Side-chain replacements in a nanobody against 6-phosphogluconate dehydrogenase

The target is the NAD(+)-dependent 6-phosphogluconate dehydrogenase (gndA) of Haloferax volcanii: MQLGVIGLGRMGRIVVDRVLDAGHEVVAFDLSAEAVAAAADAGAEPADSVADLVDRLGDDKRIWLMVPAGDAVDATLDDLDPHLDGDDVVVDGGNSHFEESVRRAEACSAAYLDCGTSGGPAGAELGFSLMVGGPQWAYDELTPVFDAVATGPDGHGHMGDSGSGHYVKMVHNGVEYALMQAYGEGFELLAEGRYDLDLESVAKTWNNGAVIRSWLLELCEEAFREEGSDLGDVDDHVAGGSTGTWTVQEALEQEVPVPLIYQSLAERFGSRADDRFSRRLANRLRYGFGRHEVARKDD

The starting binder is a nanobody of 127 residues: QVQLVETGGGLVQPGGSLRLSCTASGFTFSKYAMNWVRQAPGKGLEWLSLISWSGGSTYYADSVKGRFTISRDNAKNTLYLQMNSLQPDDTAVYFCARTTYKENPETGYETYSFDYWGQGTQVTVSS

This is the structural model for those sequences.
Amino acid sequence: MQLGVIGLGRMGRIVVDRVLDAGHEVVAFDLSAEAVAAAADAGAEPADSVADLVDRLGDDKRIWLMVPAGDAVDATLDDLDPHLDGDDVVVDGGNSHFEESVRRAEACSAAYLDCGTSGGPAGAELGFSLMVGGPQWAYDELTPVFDAVATGPDGHGHMGDSGSGHYVKMVHNGVEYALMQAYGEGFELLAEGRYDLDLESVAKTWNNGAVIRSWLLELCEEAFREEGSDLGDVDDHVAGGSTGTWTVQEALEQEVPVPLIYQSLAERFGSRADDRFSRRLANRLRYGFGRHEVARKDD
Amino acid sequence: QVQLVETGGGLVQPGGSLRLSCTASGFTFSKYAMNWVRQAPGKGLEWLSLISWSGGSTYYADSVKGRFTISRDNAKNTLYLQMNSLQPDDTAVYFCARTTYKENPETGYETYSFDYWGQGTQVTVSS
């Protein structure tokens, strides 16, 4: 089939390359002329603008968005919408909050699929895991494209109504935070415990038959191989947290307890602070109640 | 070395018009999307408009939509902002900025960012 692709960053280029490799046709546009030229070198038809991309597509347009979350998605949809009708399909493969995807689905003249995309840059070789929300007929129509972009026929699925794709992806990222924290704590105990261990060897052994095997654990093995068991000069400041925050907010609104996900997010926030007011107060209170000596900052 | 130089600022009465220019050098101008951003006194940065590398796609913040028009002349390496119906709250330093991608290393998704900025040109709307 013919697919328009708007947004040719690293993830968008993986979509283009995989769809072309499956024998489909791609019309590609990006705000970077260099990105468009690179996609054209790979076999895509270049477009000069969103309007030009739409003009090169036939009736029943199929368009995949891989633009940054936020205002860029809305701006792109505003540019597209005068050219769209109810027989067209737009896929948002970006990292939007699910409520934005619901709003966009309601406003869009085309059928709108919110597509949570997992696998990161490894999707070039392995394909992605795709979690798709929106109208069933639109999902079914794009099955050949999802087959090309995903790891295989089981690597994509229709999650449910509009917003469910980005919702399921959000929750996946919340679970990922908790798993990363759990692996981190386990390896820290091993590293600081009573035995002198080769943590690459531990991770390798665990990932070959143990119940906690995972892709995350494979990445632990790689990290210890590359950095050593002491992790070299890797910093303990952990950035990010937006999707984990969204997961906790949704859990609070639905009154669903997610204590492990919440605690993992709190540990990330804590990693960014060196001088905690709460700890300073707790120390001072020990003097006020028990007359314990209080450590001062200049020590 | 990348340079962006804004001109065309000045004093204008409410309801008036100005045309800002941004001359680019040190890179292939026609390969990049370009932006206008402003900073009012005591305020943060406010994104106003973006134009694609070819000029074929333009985007505007709601605060300026319908009043401001972004354009470019790739043969002259120049970005423009036509500002109409100016009001006192349009008083700011106006910057042109070049679009780049910034990748989130955890997710692999990119965001748009600005890697080079001009020095800015002052626009004052006052009777």

The site centres on a target loop bearing acidic D30 and hydrophobic L31. All three binding loops of the nanobody (CDR1 to CDR3) meet target L31. CDR2 also reaches target D48 and D79, while CDR3 extends to target R10, M11 and P68. Numbering runs sequentially along each chain, not by an antibody scheme.

All structures and binding outcomes here are computed predictions, not measurements. Each trial modifies the reference, meaning the best design so far.

1. The replacements are L to R at position 50, E to T at 110 and S to T at 113. In CDR2, L50 touches target L31; in CDR3, E110 lies against target G9 and R10, hydrogen-bonding to the latter's backbone, and S113 has no stable contact. Predicted binding is about the same, so the reference stays. R50 still touches target L31, T110 only grazes target P68, and binder K65 gains a salt bridge to target D78. The glutamate's contacts appear dispensable or compensated.

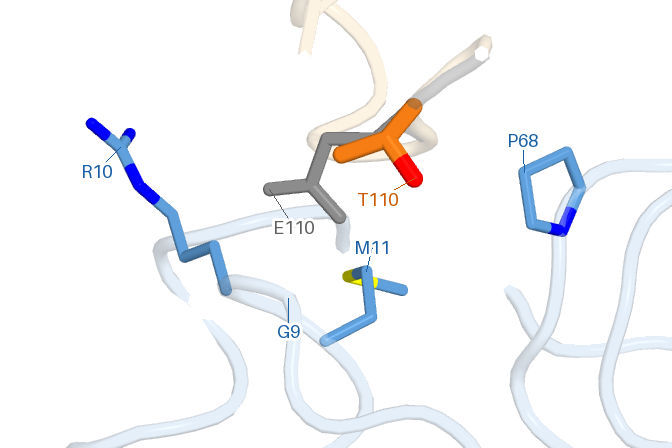
E to T at position 110, with the old side chain gray, the new one orange, and target G9, R10, M11 and P68 blue. Dashes in these pictures mark polar contacts in a single prediction; only those that persist from model to model count as bonds in the text.

2. Y to R at position 101, in CDR3, accompanies E to V at 110. Y101 hydrogen-bonds to target D30, and E110 to the backbone of target R10. The pair ranks better and becomes the reference. R101 forms a salt bridge with target D30 and bonds to the backbone of target L8, while V110 rests on target P68. Either charge pairing or the new nonpolar contact could be responsible.

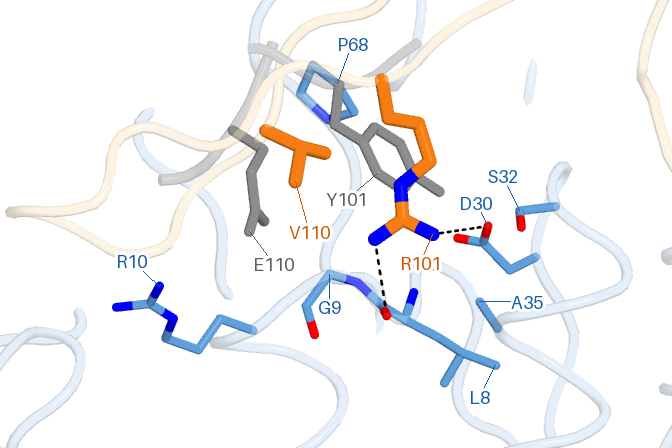
Y to R at position 101 and E to V at 110, near target L8, R10, D30 and P68.

3. R to Y at position 101 removes that salt bridge, and Y to V at 116 changes a CDR3 residue without lasting target contact. Predicted binding is stronger, and both are kept. Y101 hydrogen-bonds to target D30 and lies against it and S32; V116 stays off the interface. Arginine at 101 therefore seems unnecessary, although the two replacements cannot be judged separately.

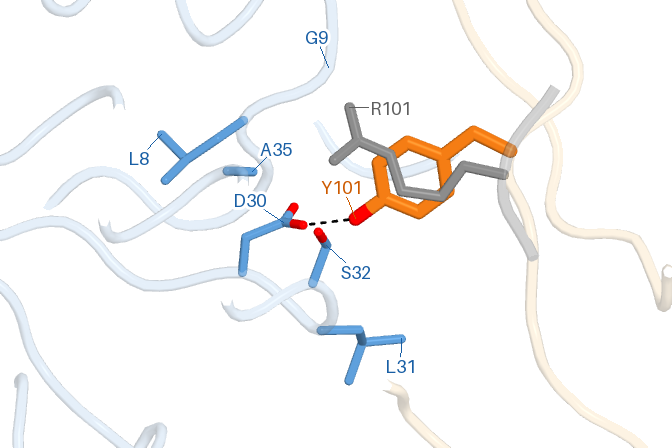
R to Y at position 101, beside target L8, D30 and S32.

4. This trial combines Y to W at position 109, S to T at 113 and V to Y at 116. Of these CDR3 residues only Y109 engages the target, fitting against M11, M66, G94 and N95 and bonding to the G93 backbone. The set is predicted to impair binding and is dropped. W109 keeps the packing but loses the hydrogen bond, suggesting that the tyrosine hydroxyl suits this spot. Undoing the change at 116 may also contribute.

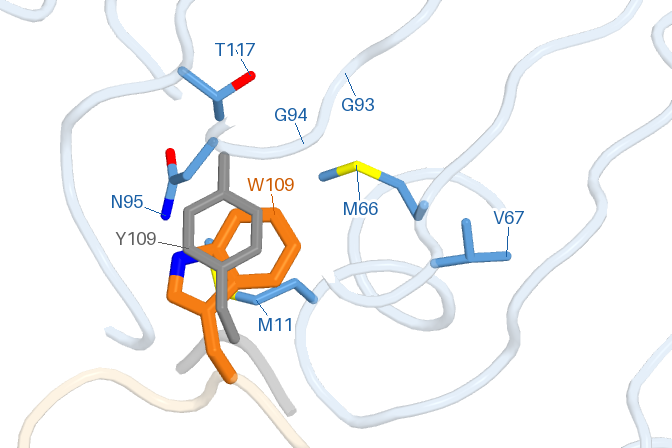
Y to W at position 109, among target M11, M66, G93 and N95.

5. A to W at position 33, in CDR1, comes with P to H at 105, in CDR3. Binder A33 sits against target L31, and P105 brushes target P121. The design ranks far worse and is discarded. It cannot be placed reliably on the target, so no contacts explain the result. Plausibly, tryptophan is too large for the space beside target L31.

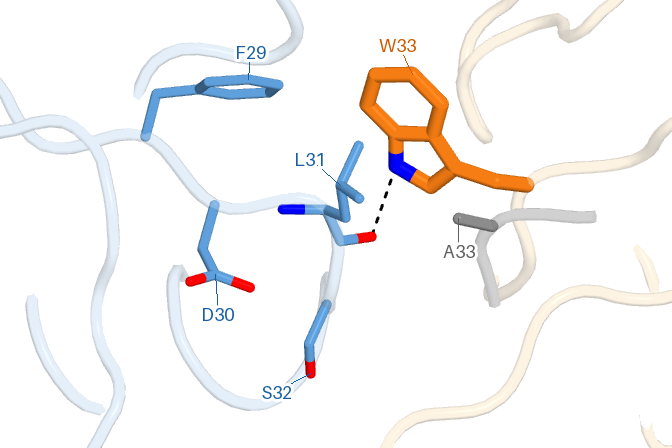
A to W at position 33, by target F29, D30, L31 and S32.

6. S to Y at position 57 and Y to S at 59, both in CDR2, join S to T at 113. S57 and Y59 each hydrogen-bond to target D79; S57 also bonds to the backbone of target V50, and Y59 covers target A75. Predicted binding is weaker, and the reference stands. Y57 touches a broad patch including target F29 and L31, but neither position retains its hydrogen bonds. Added surface probably cannot replace them.

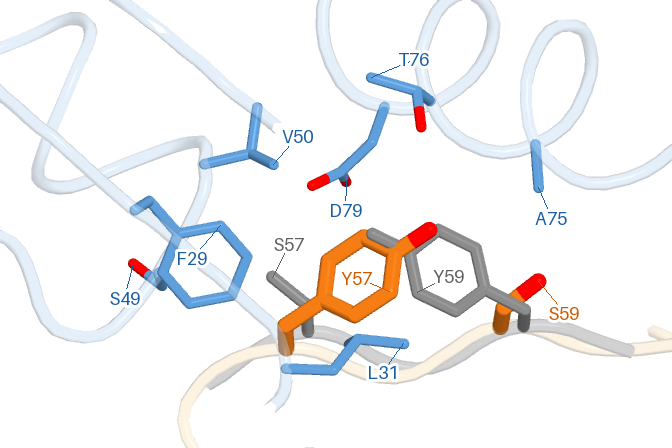
S to Y at position 57 and Y to S at 59, with target F29, V50, A75 and D79.

7. The replacements are S to T at position 57, T to L at 99 in CDR3, and S to T at 113. Only S57 has steady partners, target V50 and D79. The combination is predicted to be tolerated, without gain, and is not adopted. T57 keeps the backbone bond but loses target D79, while L99 reaches target L31. These effects may cancel.

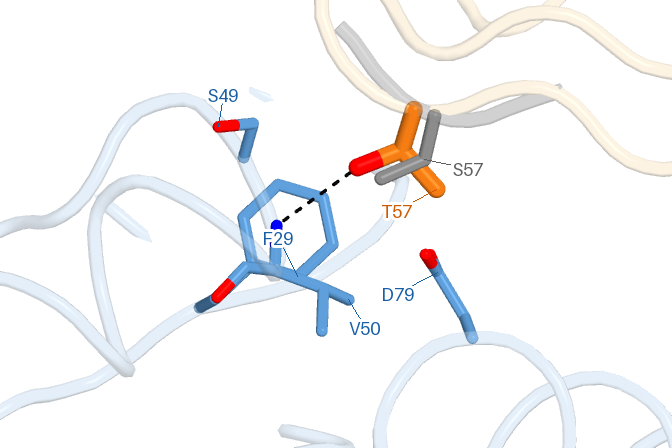
S to T at position 57, near target V50 and D79.

8. Y to F at position 101 removes the hydroxyl beside target D30, and V to R at 110 replaces a residue resting on target P68. The design is slightly superior by the score and becomes the reference. R110 lies along target G9 and forms a salt bridge with D30, while F101 only skims target L31 and S32. The arginine appears to take over as the aspartate's partner.

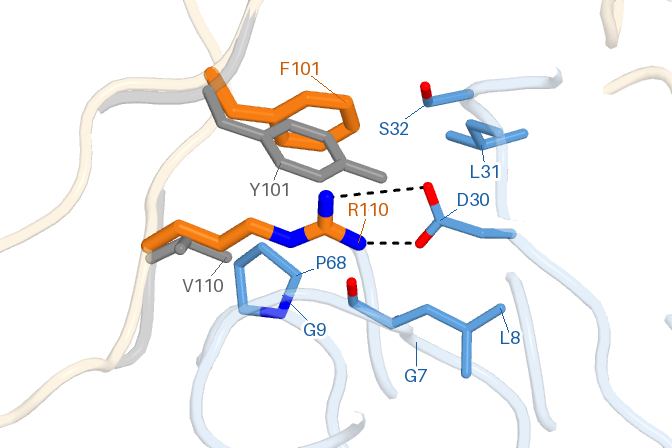
V to R at position 110 and Y to F at 101, around target G9, D30, L31 and P68.

9. F to Y at position 101 and R to M at 110 come with S to T at 113. F101 touches the target lightly, whereas R110 pairs with target D30. This ranks worse and is set aside. Y101 regains its bond to target D30, and M110 keeps contact with target G9 but has no charge. Losing the salt bridge is a likely cost.

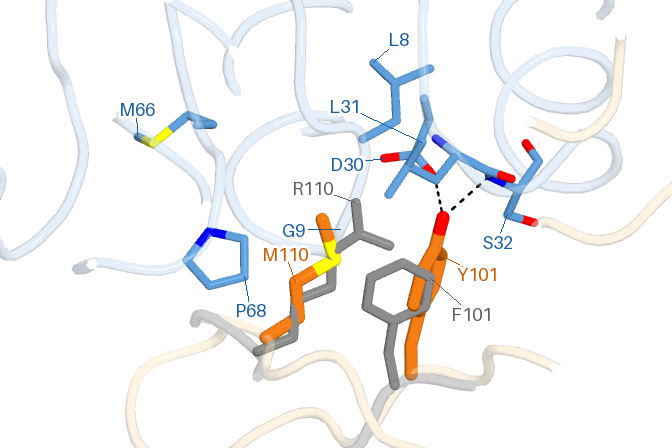
R to M at position 110 and F to Y at 101, with target G9, D30 and S32.

10. K to Y at position 31, in CDR1, is tried alone. K31 touches target A33, and their backbones share a hydrogen bond. Predicted binding is essentially unchanged, so lysine stays. Y31 preserves both contacts and adds target E34. A bond between backbones presumably depends little on the side chain.

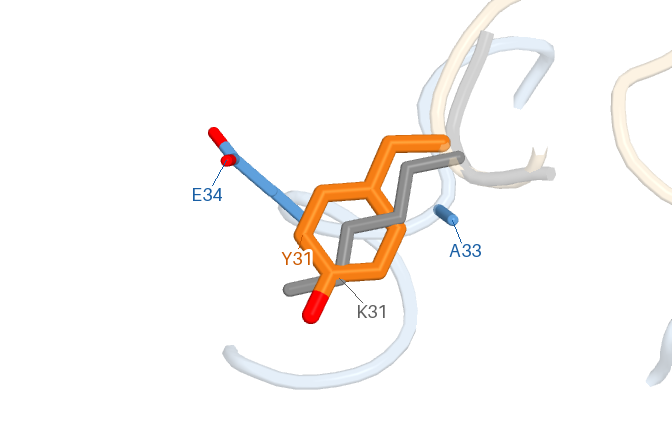
K to Y at position 31, beside target A33 and E34.

11. A to S at position 33 is paired with T to L at 99. Binder A33 touches target L31, and T99 has no regular partner. The pair is predicted to improve binding slightly and is carried forward. Both new residues contact target L31, S33 also bonds to its backbone, and binder W53 gains target F29. A snugger enclosure of the target leucine may explain the gain, although L99 brings no net benefit in the combination of trial 7.

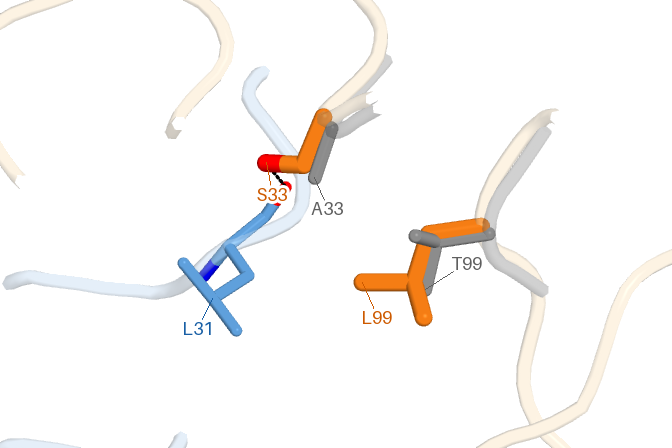
A to S at position 33 and T to L at 99, around target L31.

12. S to A at position 33 removes the hydroxyl bonded to target L31. With it come T to K at 100 and S to E at 113, CDR3 positions without stable contacts. The design ranks about level, leaving the reference unchanged. Binder A33 still touches target L31, and K100 and E113 remain unengaged. A new salt bridge from binder K65 to target D78 might offset the lost bond.

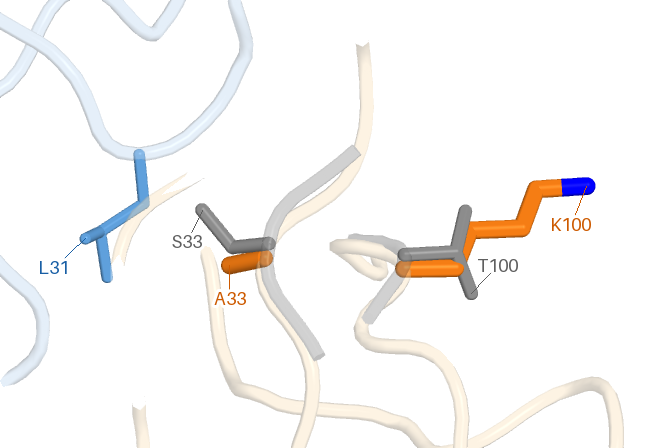
S to A at position 33 and T to K at 100, with target L31.

13. S to A at position 33 now accompanies T to I at 111 and S to T at 113. S33 bonds to target L31, and T111, in CDR3, grazes target P68. Predicted binding is slightly weaker, and nothing is kept. The serine's bond disappears, binder W53 loses target F29, and I111 finds no partner. Together with trial 12, this suggests that serine's advantage is small at most.

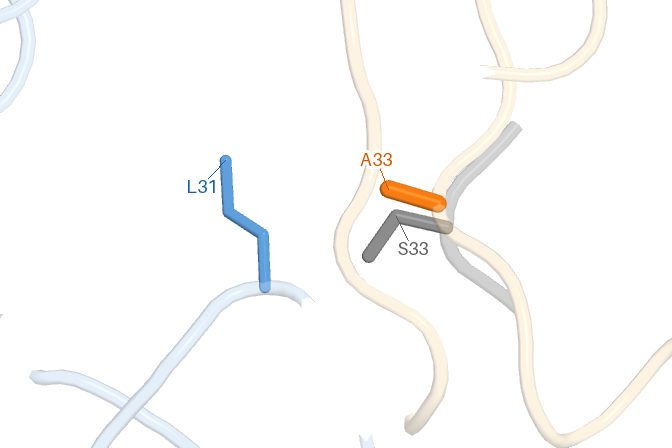
S to A at position 33, next to target L31.

14. The replacements are S to I at position 33, W to M at 53 and Y to F at 112. All three old residues touch target L31. W53, in CDR2, also spans target F29, S32, A33, V36 and D48 and bonds to the D30 backbone. The set is predicted to be severely damaging and is rejected. M53 touches only target S32, F112 loses target L31, and binder S54 loses target D48. Removing the broad indole ring is a likely cause, though crowding by I33, still against target L31, may contribute.

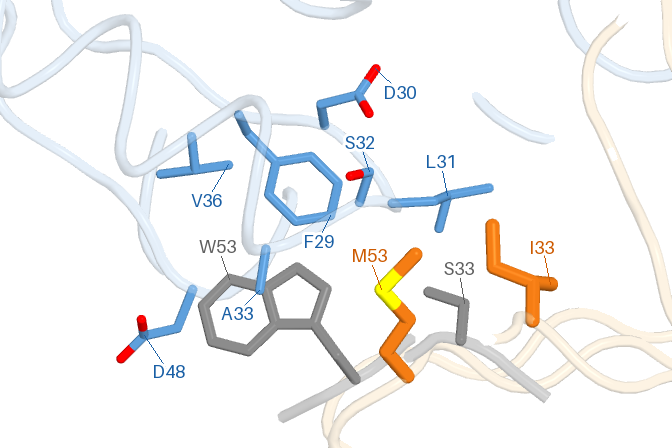
W to M at position 53 and S to I at 33, with target F29, D30, L31, V36 and D48.

The best design comes from trial 11 and ranks far better than the start, carrying S33, L99, F101, R110 and V116: QVQLVETGGGLVQPGGSLRLSCTASGFTFSKYSMNWVRQAPGKGLEWLSLISWSGGSTYYADSVKGRFTISRDNAKNTLYLQMNSLQPDDTAVYFCARLTFKENPETGYRTYSFDVWGQGTQVTVSS

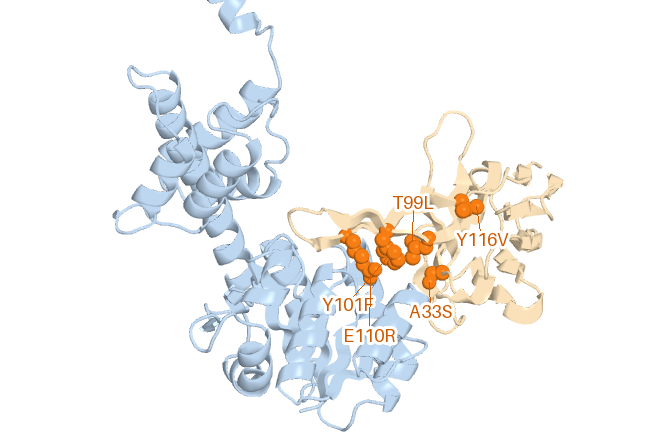
The final complex, with the target pale blue, the binder pale orange, and side chains that differ from the start as orange spheres.

The predictions favor a binder that surrounds target L31 with hydrophobic and aromatic side chains, here L50, W53, L99, F101 and Y112, with a small serine or alanine at position 33. They also favor a polar partner for target D30, with a slight preference for R110 alongside F101.

Around this centre, the favored binder keeps hydrogen bonds from S54 to target D48, from S57 and Y59 to target D79, and from Y109 to target G93, plus a salt bridge from E103 to target R10. Binder position 31 accepts lysine or tyrosine. The changes to avoid, all inferred from combined replacements, are bulk at 33, loss of the ring at 53, exchanging the serine and tyrosine at 57 and 59, and loss of the hydroxyl at 109.